A nanobody against a halobacterial enzyme

The starting design is a nanobody modelled against a putative gamma-glutamylcyclotransferase from Halobacteria. Every structure and binding effect described here comes from computation rather than measurement.

Target: MDVFVYGTLTDPERVASVVSAYEFLAEATLHGLHRVDGRYPTLAPGGTVSGRVLRTQEVEALDAYEGVETGLYVRVSVPRDTPESDAAVAVYVGDPNSLGADAEWPGRGSFPERVRRFVRENEVVVRTRE

Starting design: QVQLVESGGGLVQPGGSLRLSCAASGFTLSNDIMSWVRQAPGEGFEWVSSILLNGRVVDGDSAKGRFTTSRDDAKNTLYLQMSNLQPEDTGVYYCATPILLRFDDPDSSWGQGTQVTVSS

In silico complex, binder last:
Amino acid sequence: MDVFVYGTLTDPERVASVVSAYEFLAEATLHGLHRVDGRYPTLAPGGTVSGRVLRTQEVEALDAYEGVETGLYVRVSVPRDTPESDAAVAVYVGDPNSLGADAEWPGRGSFPERVRRFVRENEVVVRTRE
Amino acid sequence: QVQLVESGGGLVQPGGSLRLSCAASGFTLSNDIMSWVRQAPGEGFEWVSSILLNGRVVDGDSAKGRFTTSRDDAKNTLYLQMSNLQPEDTGVYYCATPILLRFDDPDSSWGQGTQVTVSS
């Protein structure tokens, strides 16, 4: 799995504490979302955010670190600027109410439903610098 | 100066109950995410539970169905009500600002811990 990271997982020491095998592939920019700060970083609609693409097979370890089962973060798939069927990149988006972050997600339904709908209906993409 | 002080640990028999307290000074508990974390002898840290900024409590596997985390904002105190304690629950219990598996957060605050011992 390739993951766009923009918060604590941009630090190699933090990544090494979570997964046993990984590679940072590239610096990248996520278009269509921007970083907002709460207790931990998250994203909000619009703009851009700089980050890194991380590759690992240890999806469950990342999901546990981000608290996906508890609903603290949701993992979503985002296309790359170079479209291929296996080119999608995962992105973790934190629940603003749980994190105390100033972010509003449009639409109806649960936080994960609003995020997935926004990503699907808007041109949210990851662009690598190389 | 941020200070977290745990209390309420002790020796109990299997099946027993304890209520742990964590008194905070130097910051307001409701302005941060707060967690209970435990460490058995010779083991790593285990996340027990957290209370999020919206007040929602999330539990780790060891806490589900047995432990209840709560917060008293007027007393600036975090609680862990433990029930049906078993020998494998023996360890030092900390209140701390890291959530989930984020034990190495460099800006974290930790209490000194309170010992819980469950033995027959």

Numbering runs sequentially along each chain, not by an antibody scheme. The binder's CDR1 meets target Arg39, while CDR2 lies along target Thr70, Leu72 and Asn97 to Leu99. CDR3 covers target Tyr40 and the stretch from Ala64 to Gly67, and forms salt bridges with Arg14, Arg39 and Glu66. Each trial alters the incumbent, the best design so far, which stays in place unless a variant beats it.

Trial 1. Which direction does binding move with L101G?

Result: Sharply downward, in the prediction. Binder Leu101 in CDR3 rests against target Ala64. Glycine removes that side chain and frees the backbone, and no reliable pose emerges.

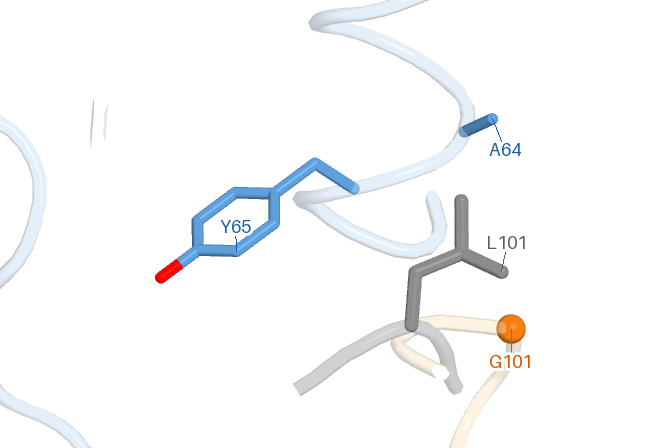
L101G near target Ala64 and Tyr65, with old side chains gray, new ones orange and target residues blue. In every panel, a dashed line is a polar contact in that particular model; only those that persist from model to model count as bonds in the text.

Trial 2. How does the D32E variant bind compared with the incumbent?

Result: Far more weakly, by computation. Binder Asp32 in CDR1 forms a salt bridge with target Arg39. Glutamate keeps the charge and adds one carbon, yet the variant cannot be placed with confidence.

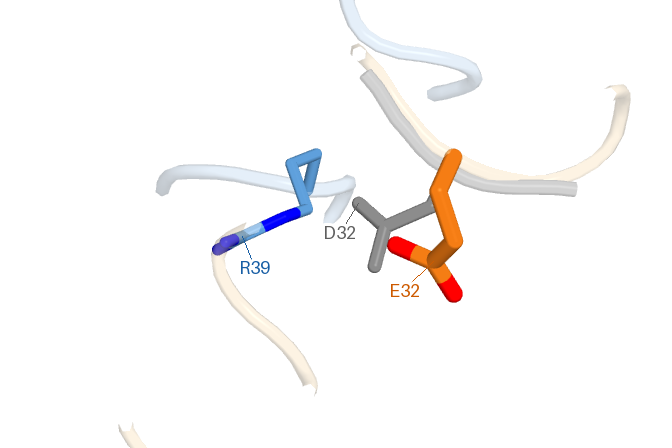
D32E beside target Arg39, overlaid on the incumbent's pose.

Trial 3. Is L52K+P98V harmful or helpful?

Result: Very harmful, the model suggests, leaving no dependable pose. Binder Leu52 in CDR2 lies against target Leu72 and Ser98, while binder Pro98 in CDR3 only grazes Arg39 and Tyr40. A charged lysine plausibly suits the greasy Leu72 poorly, though valine may share the blame.

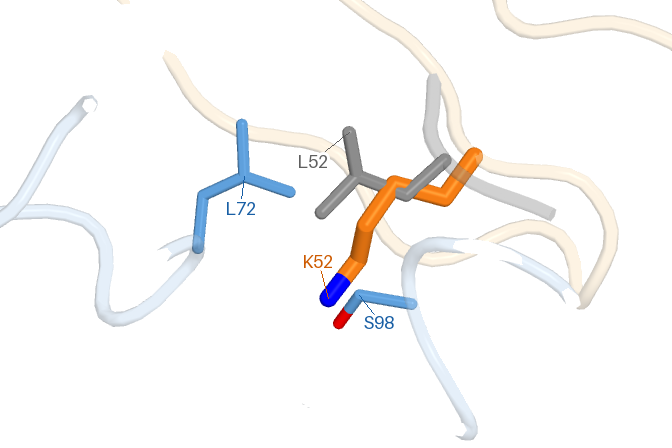
L52K near target Leu72 and Ser98, overlaid on the incumbent's pose.

Trial 4. How would N31S+P98A change the interaction with the target?

Result: It is predicted to stay about the same. Neither asparagine nor serine at binder position 31 in CDR1 holds a steady contact, and alanine gives up only proline's faint touch on target Arg39 and Tyr40.

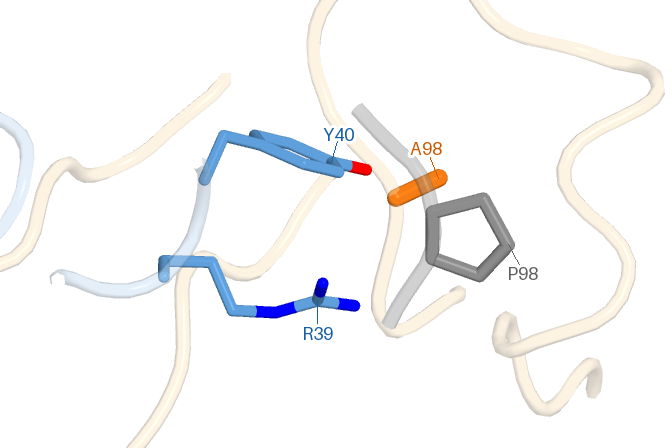
P98A near target Arg39 and Tyr40.

Trial 5. Would the P98A+L101G variant bind more weakly than the incumbent, or more strongly?

Result: More strongly, as modelled, and it becomes the incumbent. Binder Ala98 brushes target Tyr40, and Gly101 trades leucine's packing on target Ala64 for a light touch on Tyr65. These contacts do not explain the gain. Since L101G alone fares badly, the pair may let CDR3 settle differently.

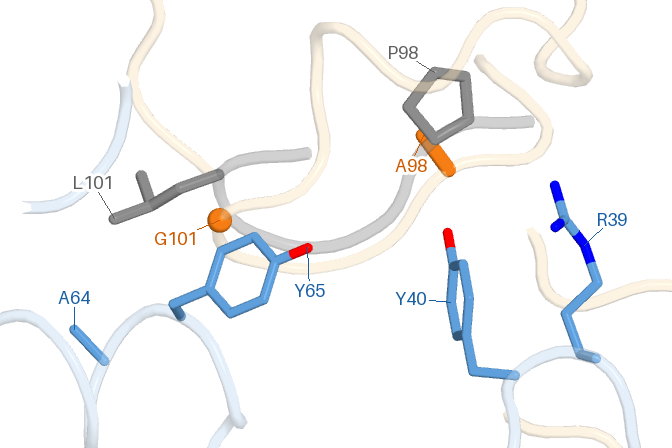
P98A+L101G with target Arg39, Tyr40, Ala64 and Tyr65.

Trial 6. Which direction does binding move with I33L+R102F+D105W?

Result: Steeply downward in the model, and the pose shifts. In CDR1, Leu33 lacks isoleucine's packing on target Arg39. In CDR3, Phe102 loses arginine's hold on target Tyr40, Tyr65 and Glu66. Binder Trp105 moves onto those residues but gives up aspartate's salt bridge with Arg39. Aromatic bulk appears a poor substitute for charge pairing, though no change is isolated.

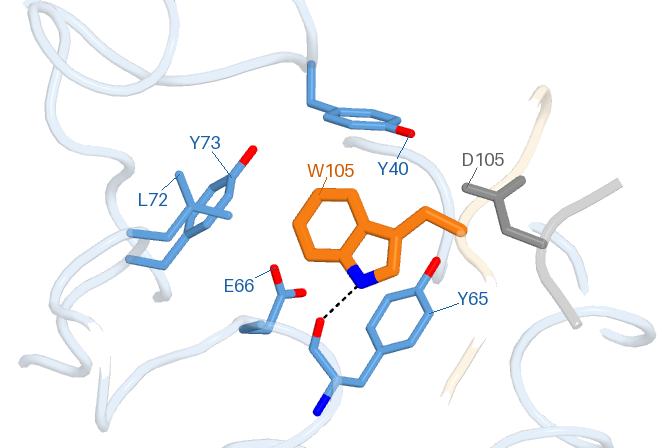
D105W among target Tyr40, Tyr65, Glu66, Leu72 and Tyr73, with the old binder overlaid on the new pose.

Trial 7. How does the D32E variant bind compared with the present incumbent?

Result: More weakly, according to the prediction. Binder Glu32 keeps the salt bridge with target Arg39 but loses aspartate's packing against it. Binder Leu53 also leaves target Gly100, and binder Asn54 loses a backbone hydrogen bond to Asn97. The extra length may nudge CDR2 in this background.

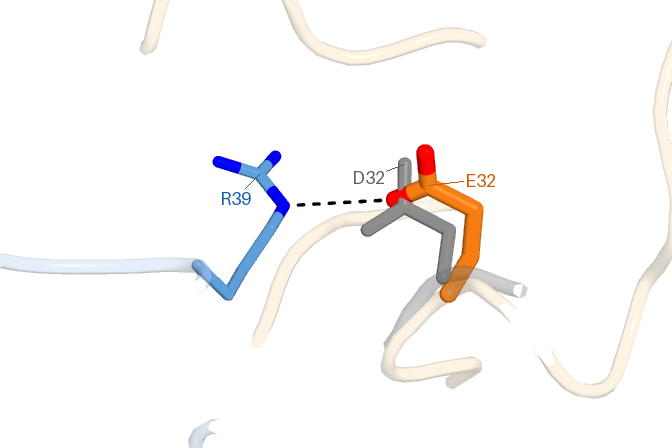
D32E beside target Arg39.

Trial 8. Is N54Q+S108R harmful or helpful?

Result: Strongly harmful, by computation. In CDR2, Gln54 still lies against target Asn97 but lacks asparagine's backbone hydrogen bond to it. In CDR3, Ser108 skims target Arg39, whereas Arg108 finds no steady partner. Repulsion between the two arginines is possible, but either change could be responsible.

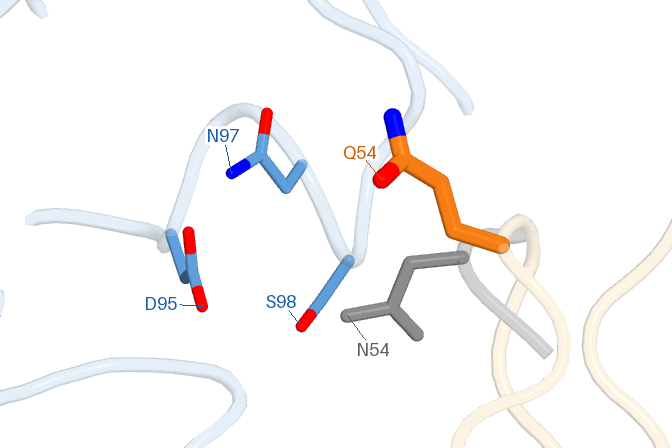
N54Q near target Asp95, Asn97 and Ser98.

Trial 9. How would L52F change the interaction with the target?

Result: It is expected to strengthen it, and the variant takes over as incumbent. Binder Leu52 now packs only against target Ser98, whereas phenylalanine also reaches Leu72. Binder Ile33 gains target Tyr40 and Leu72 as well, so the ring probably completes a hydrophobic cluster. Binder Asp61 no longer sits near the like-charged target Glu69. The gain comes despite lost hydrogen bonds to target Asn97 and Tyr40, so the Asn97 bond alone is unlikely to explain trials 7 and 8.

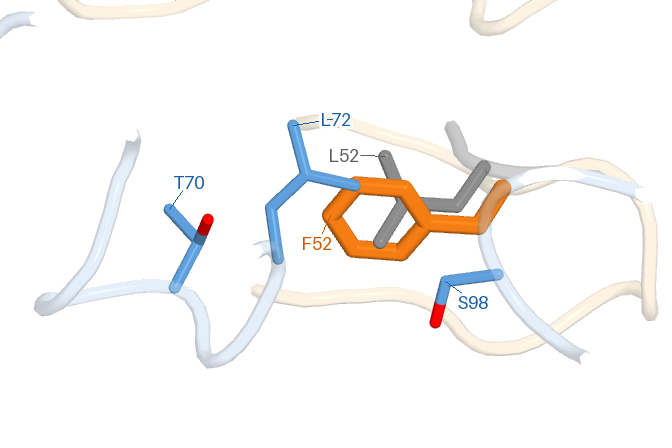
L52F with target Thr70, Leu72 and Ser98.

Trial 10. Would the I99V+D104N variant bind more weakly than the incumbent, or more strongly?

Result: Probably neither, as the two are predicted to be roughly equal. In CDR3, the shorter Val99 keeps just a trace of isoleucine's packing on target Tyr40, and neutral Asn104 drops the salt bridge with target Arg14. Both contacts seem dispensable here.

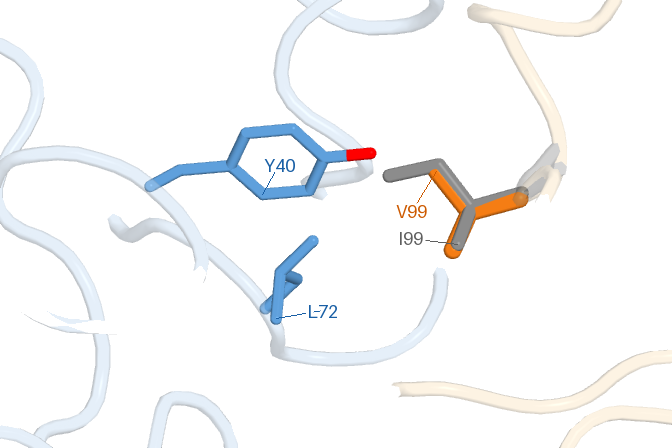
I99V near target Tyr40 and Leu72.

Trial 11. Which direction does binding move with L53N+V58Y+D104E?

Result: Far downward, as computed, with no trustworthy pose. Binder Leu53 in CDR2 makes a backbone hydrogen bond to target Ser98 and nestles against Leu99 and Gly100. Binder Val58, also in CDR2, touches target Thr70, and Asp104 pairs with Arg14. Polar asparagine may spoil the packing, or tyrosine may crowd Thr70, but the effects cannot be separated.

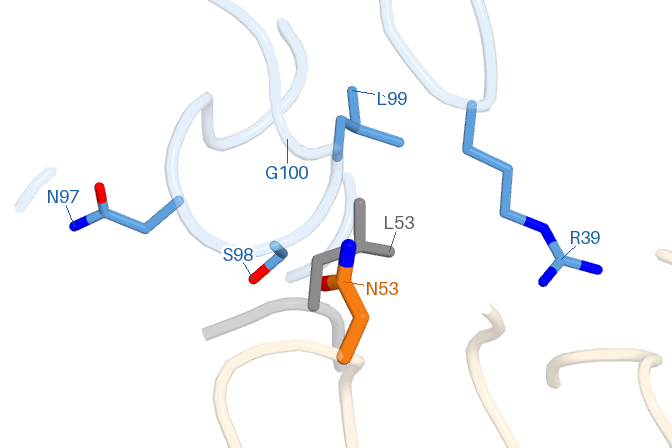
L53N with target Arg39, Asn97, Ser98, Leu99 and Gly100.

Trial 12. How does the N54D+V58A variant bind compared with the incumbent?

Result: More tightly, in the prediction, so both changes carry forward. Binder Asp54 still meets target Asn97, and Ala58 still meets Thr70. The unchanged partners leave the gain unexplained, although compact side chains at both positions fit the results so far.

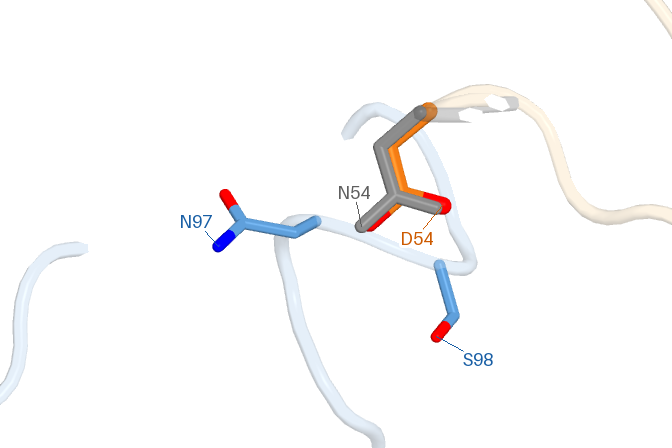
N54D near target Asn97 and Ser98.

Trial 13. Is D32E harmful or helpful on this incumbent?

Result: Neither, the model indicates. Binder Glu32 now preserves both the packing and the salt bridge with target Arg39, and binder Leu53 gains contact with that arginine. The cost of the longer acid evidently depends on the rest of the binder.

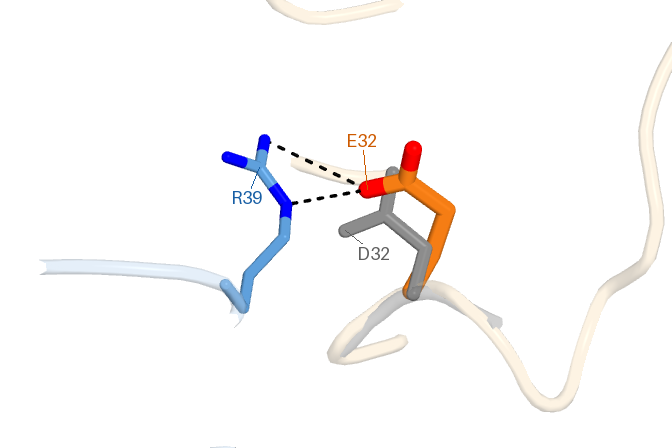
D32E next to target Arg39.

Trial 14. How would I33S change the interaction with the target?

Result: It is predicted to weaken it greatly. Binder Ile33 fits against target Arg39, Tyr40 and Leu72, while small, polar serine scarcely reaches Arg39. Binder Asp32 loses its packing there too. New contacts from binder Ile99 and Asp105 do not compensate, suggesting that Ile33 anchors the hydrophobic cluster.

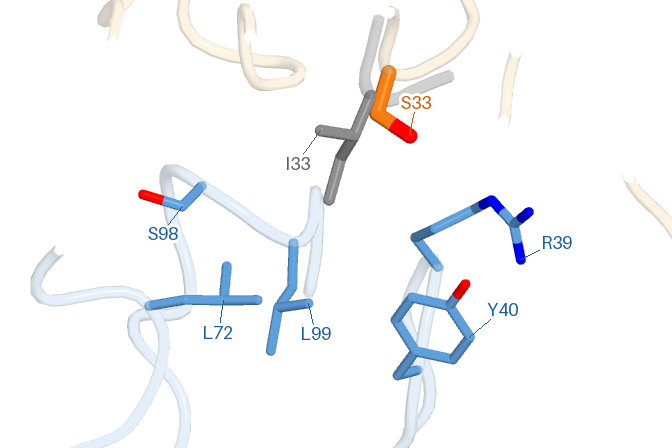
I33S with target Arg39, Tyr40, Leu72, Ser98 and Leu99.

Trial 15. Would the L100S+R102F+D105S variant bind more weakly than the incumbent, or more strongly?

Result: More weakly, by computation. In CDR3, Ser100 replaces leucine's glancing contacts with a hydrogen bond to target Thr70. However, Phe102 reaches only target Ala64, giving up arginine's packing on Tyr40 and Tyr65, its hydrogen bond to the Tyr65 backbone and its salt bridge with Glu66. Binder Ser105 loses aspartate's pairing, now with target Arg14. As in trial 6, the charges at 102 and 105 go together, so their shares are unknown.

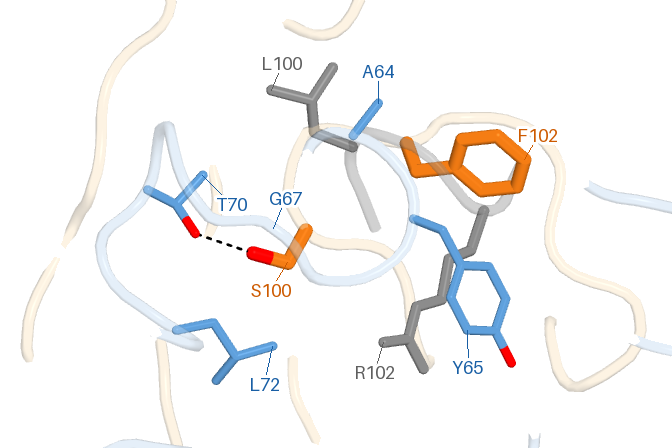
R102F and L100S near target Ala64, Tyr65, Gly67, Thr70 and Leu72, with the old binder overlaid on the new pose.

Trial 16. Which direction does binding move with R56Y+A58P+G101K?

Result: A long way down in the model, which finds no convincing pose. Binder Arg56 in CDR2 hydrogen-bonds to target Ser98 and the Thr70 backbone, a bridge that tyrosine is unlikely to reproduce. Proline could also distort the binder backbone beside Thr70, and lysine adds bulk and charge where glycine just skirts target Ala64 and Tyr65.

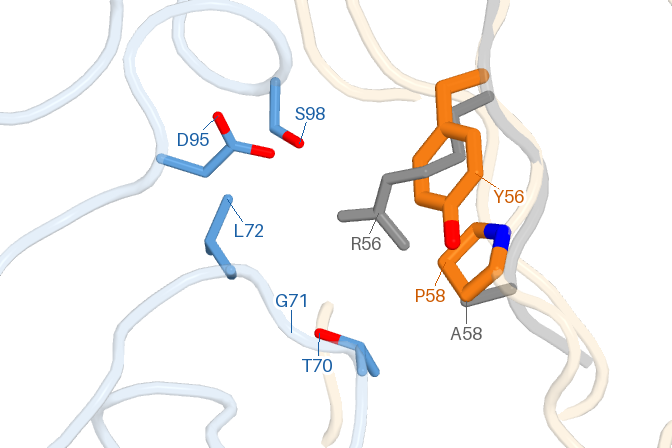
R56Y and A58P near target Thr70, Gly71, Leu72, Asp95 and Ser98, overlaid on the incumbent's pose.

Trial 17. How does the L29I+I99P+S108V variant bind compared with the incumbent?

Result: More tightly, as predicted, making it the new incumbent. Binder Pro99 keeps isoleucine's contact with target Tyr40 and adds Leu72, while binder Asp107 gains a salt bridge with Arg39. Binder positions 29 (CDR1) and 108 have no steady contact before or after. Proline may shape CDR3 favorably, though the other two changes could act indirectly.

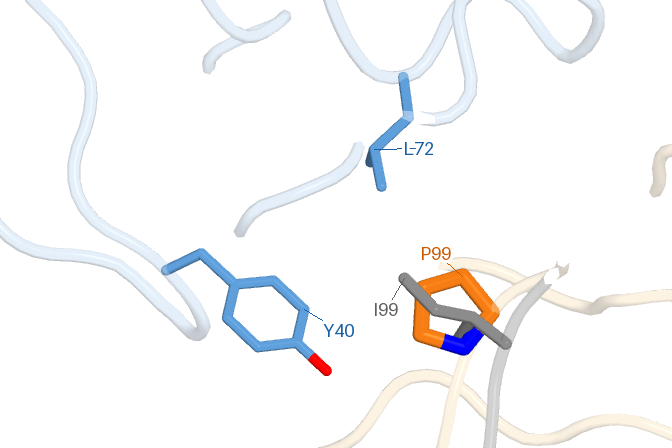
I99P with target Tyr40 and Leu72.

Trial 18. Is F52P+D107N harmful or helpful?

Result: Very harmful, in the prediction. Binder Pro52 keeps target Ser98 but loses phenylalanine's contact with Leu72, and neutral Asn107 loses the salt bridge with Arg39. Binder Arg56 also releases the target Thr70 backbone. Both the lost packing and the lost charge may contribute.

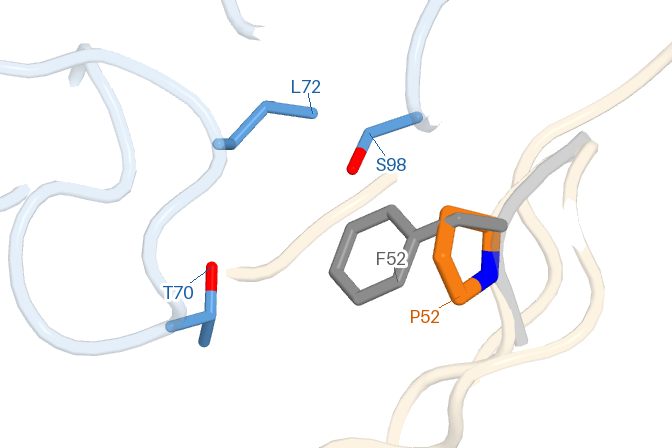
F52P near target Thr70, Leu72 and Ser98.

The best design overall comes from trial 17 and carries L29I+L52F+N54D+V58A+P98A+I99P+L101G+S108V. It has a confidently modelled interface and is predicted to bind far better than the start.

Final design: QVQLVESGGGLVQPGGSLRLSCAASGFTISNDIMSWVRQAPGEGFEWVSSIFLDGRVADGDSAKGRFTTSRDDAKNTLYLQMSNLQPEDTGVYYCATAPLGRFDDPDVSWGQGTQVTVSS

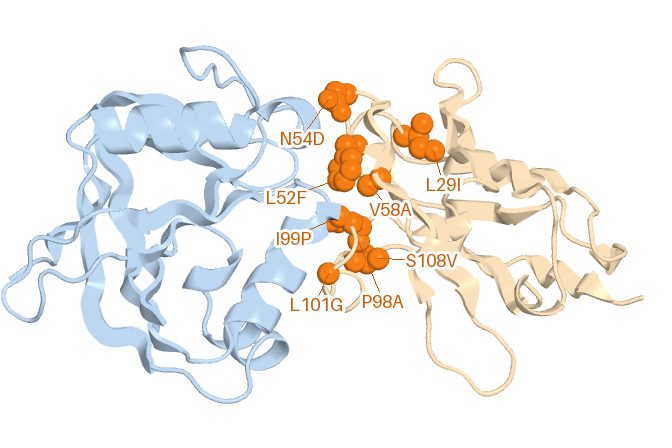
The final complex, with the target pale blue, the binder pale orange and side chains that differ from the start as orange spheres.

The predictions favor a hydrophobic center over target Tyr40 and Leu72, built from binder Ile33, Phe52 and Pro99. Single changes support isoleucine over serine at 33 and phenylalanine over leucine at 52. Alongside, they favor Leu53 against target Ser98 to Gly100, compact residues at binder 54 and 58, and Gly101 when paired with Ala98.

Around that center, the favored design matches the target's polar groups. Binder Asp32 and Asp107 meet target Arg39, Asp105 meets Arg14, Arg102 meets Tyr65 and Glu66, and Arg56 bridges Thr70 and Ser98. The predictions discourage glutamate at binder 32, which is at best neutral, and serine at 33. They also count against lysine or proline at 52 and aromatic replacements for the two binder arginines, although that evidence comes only from combined changes.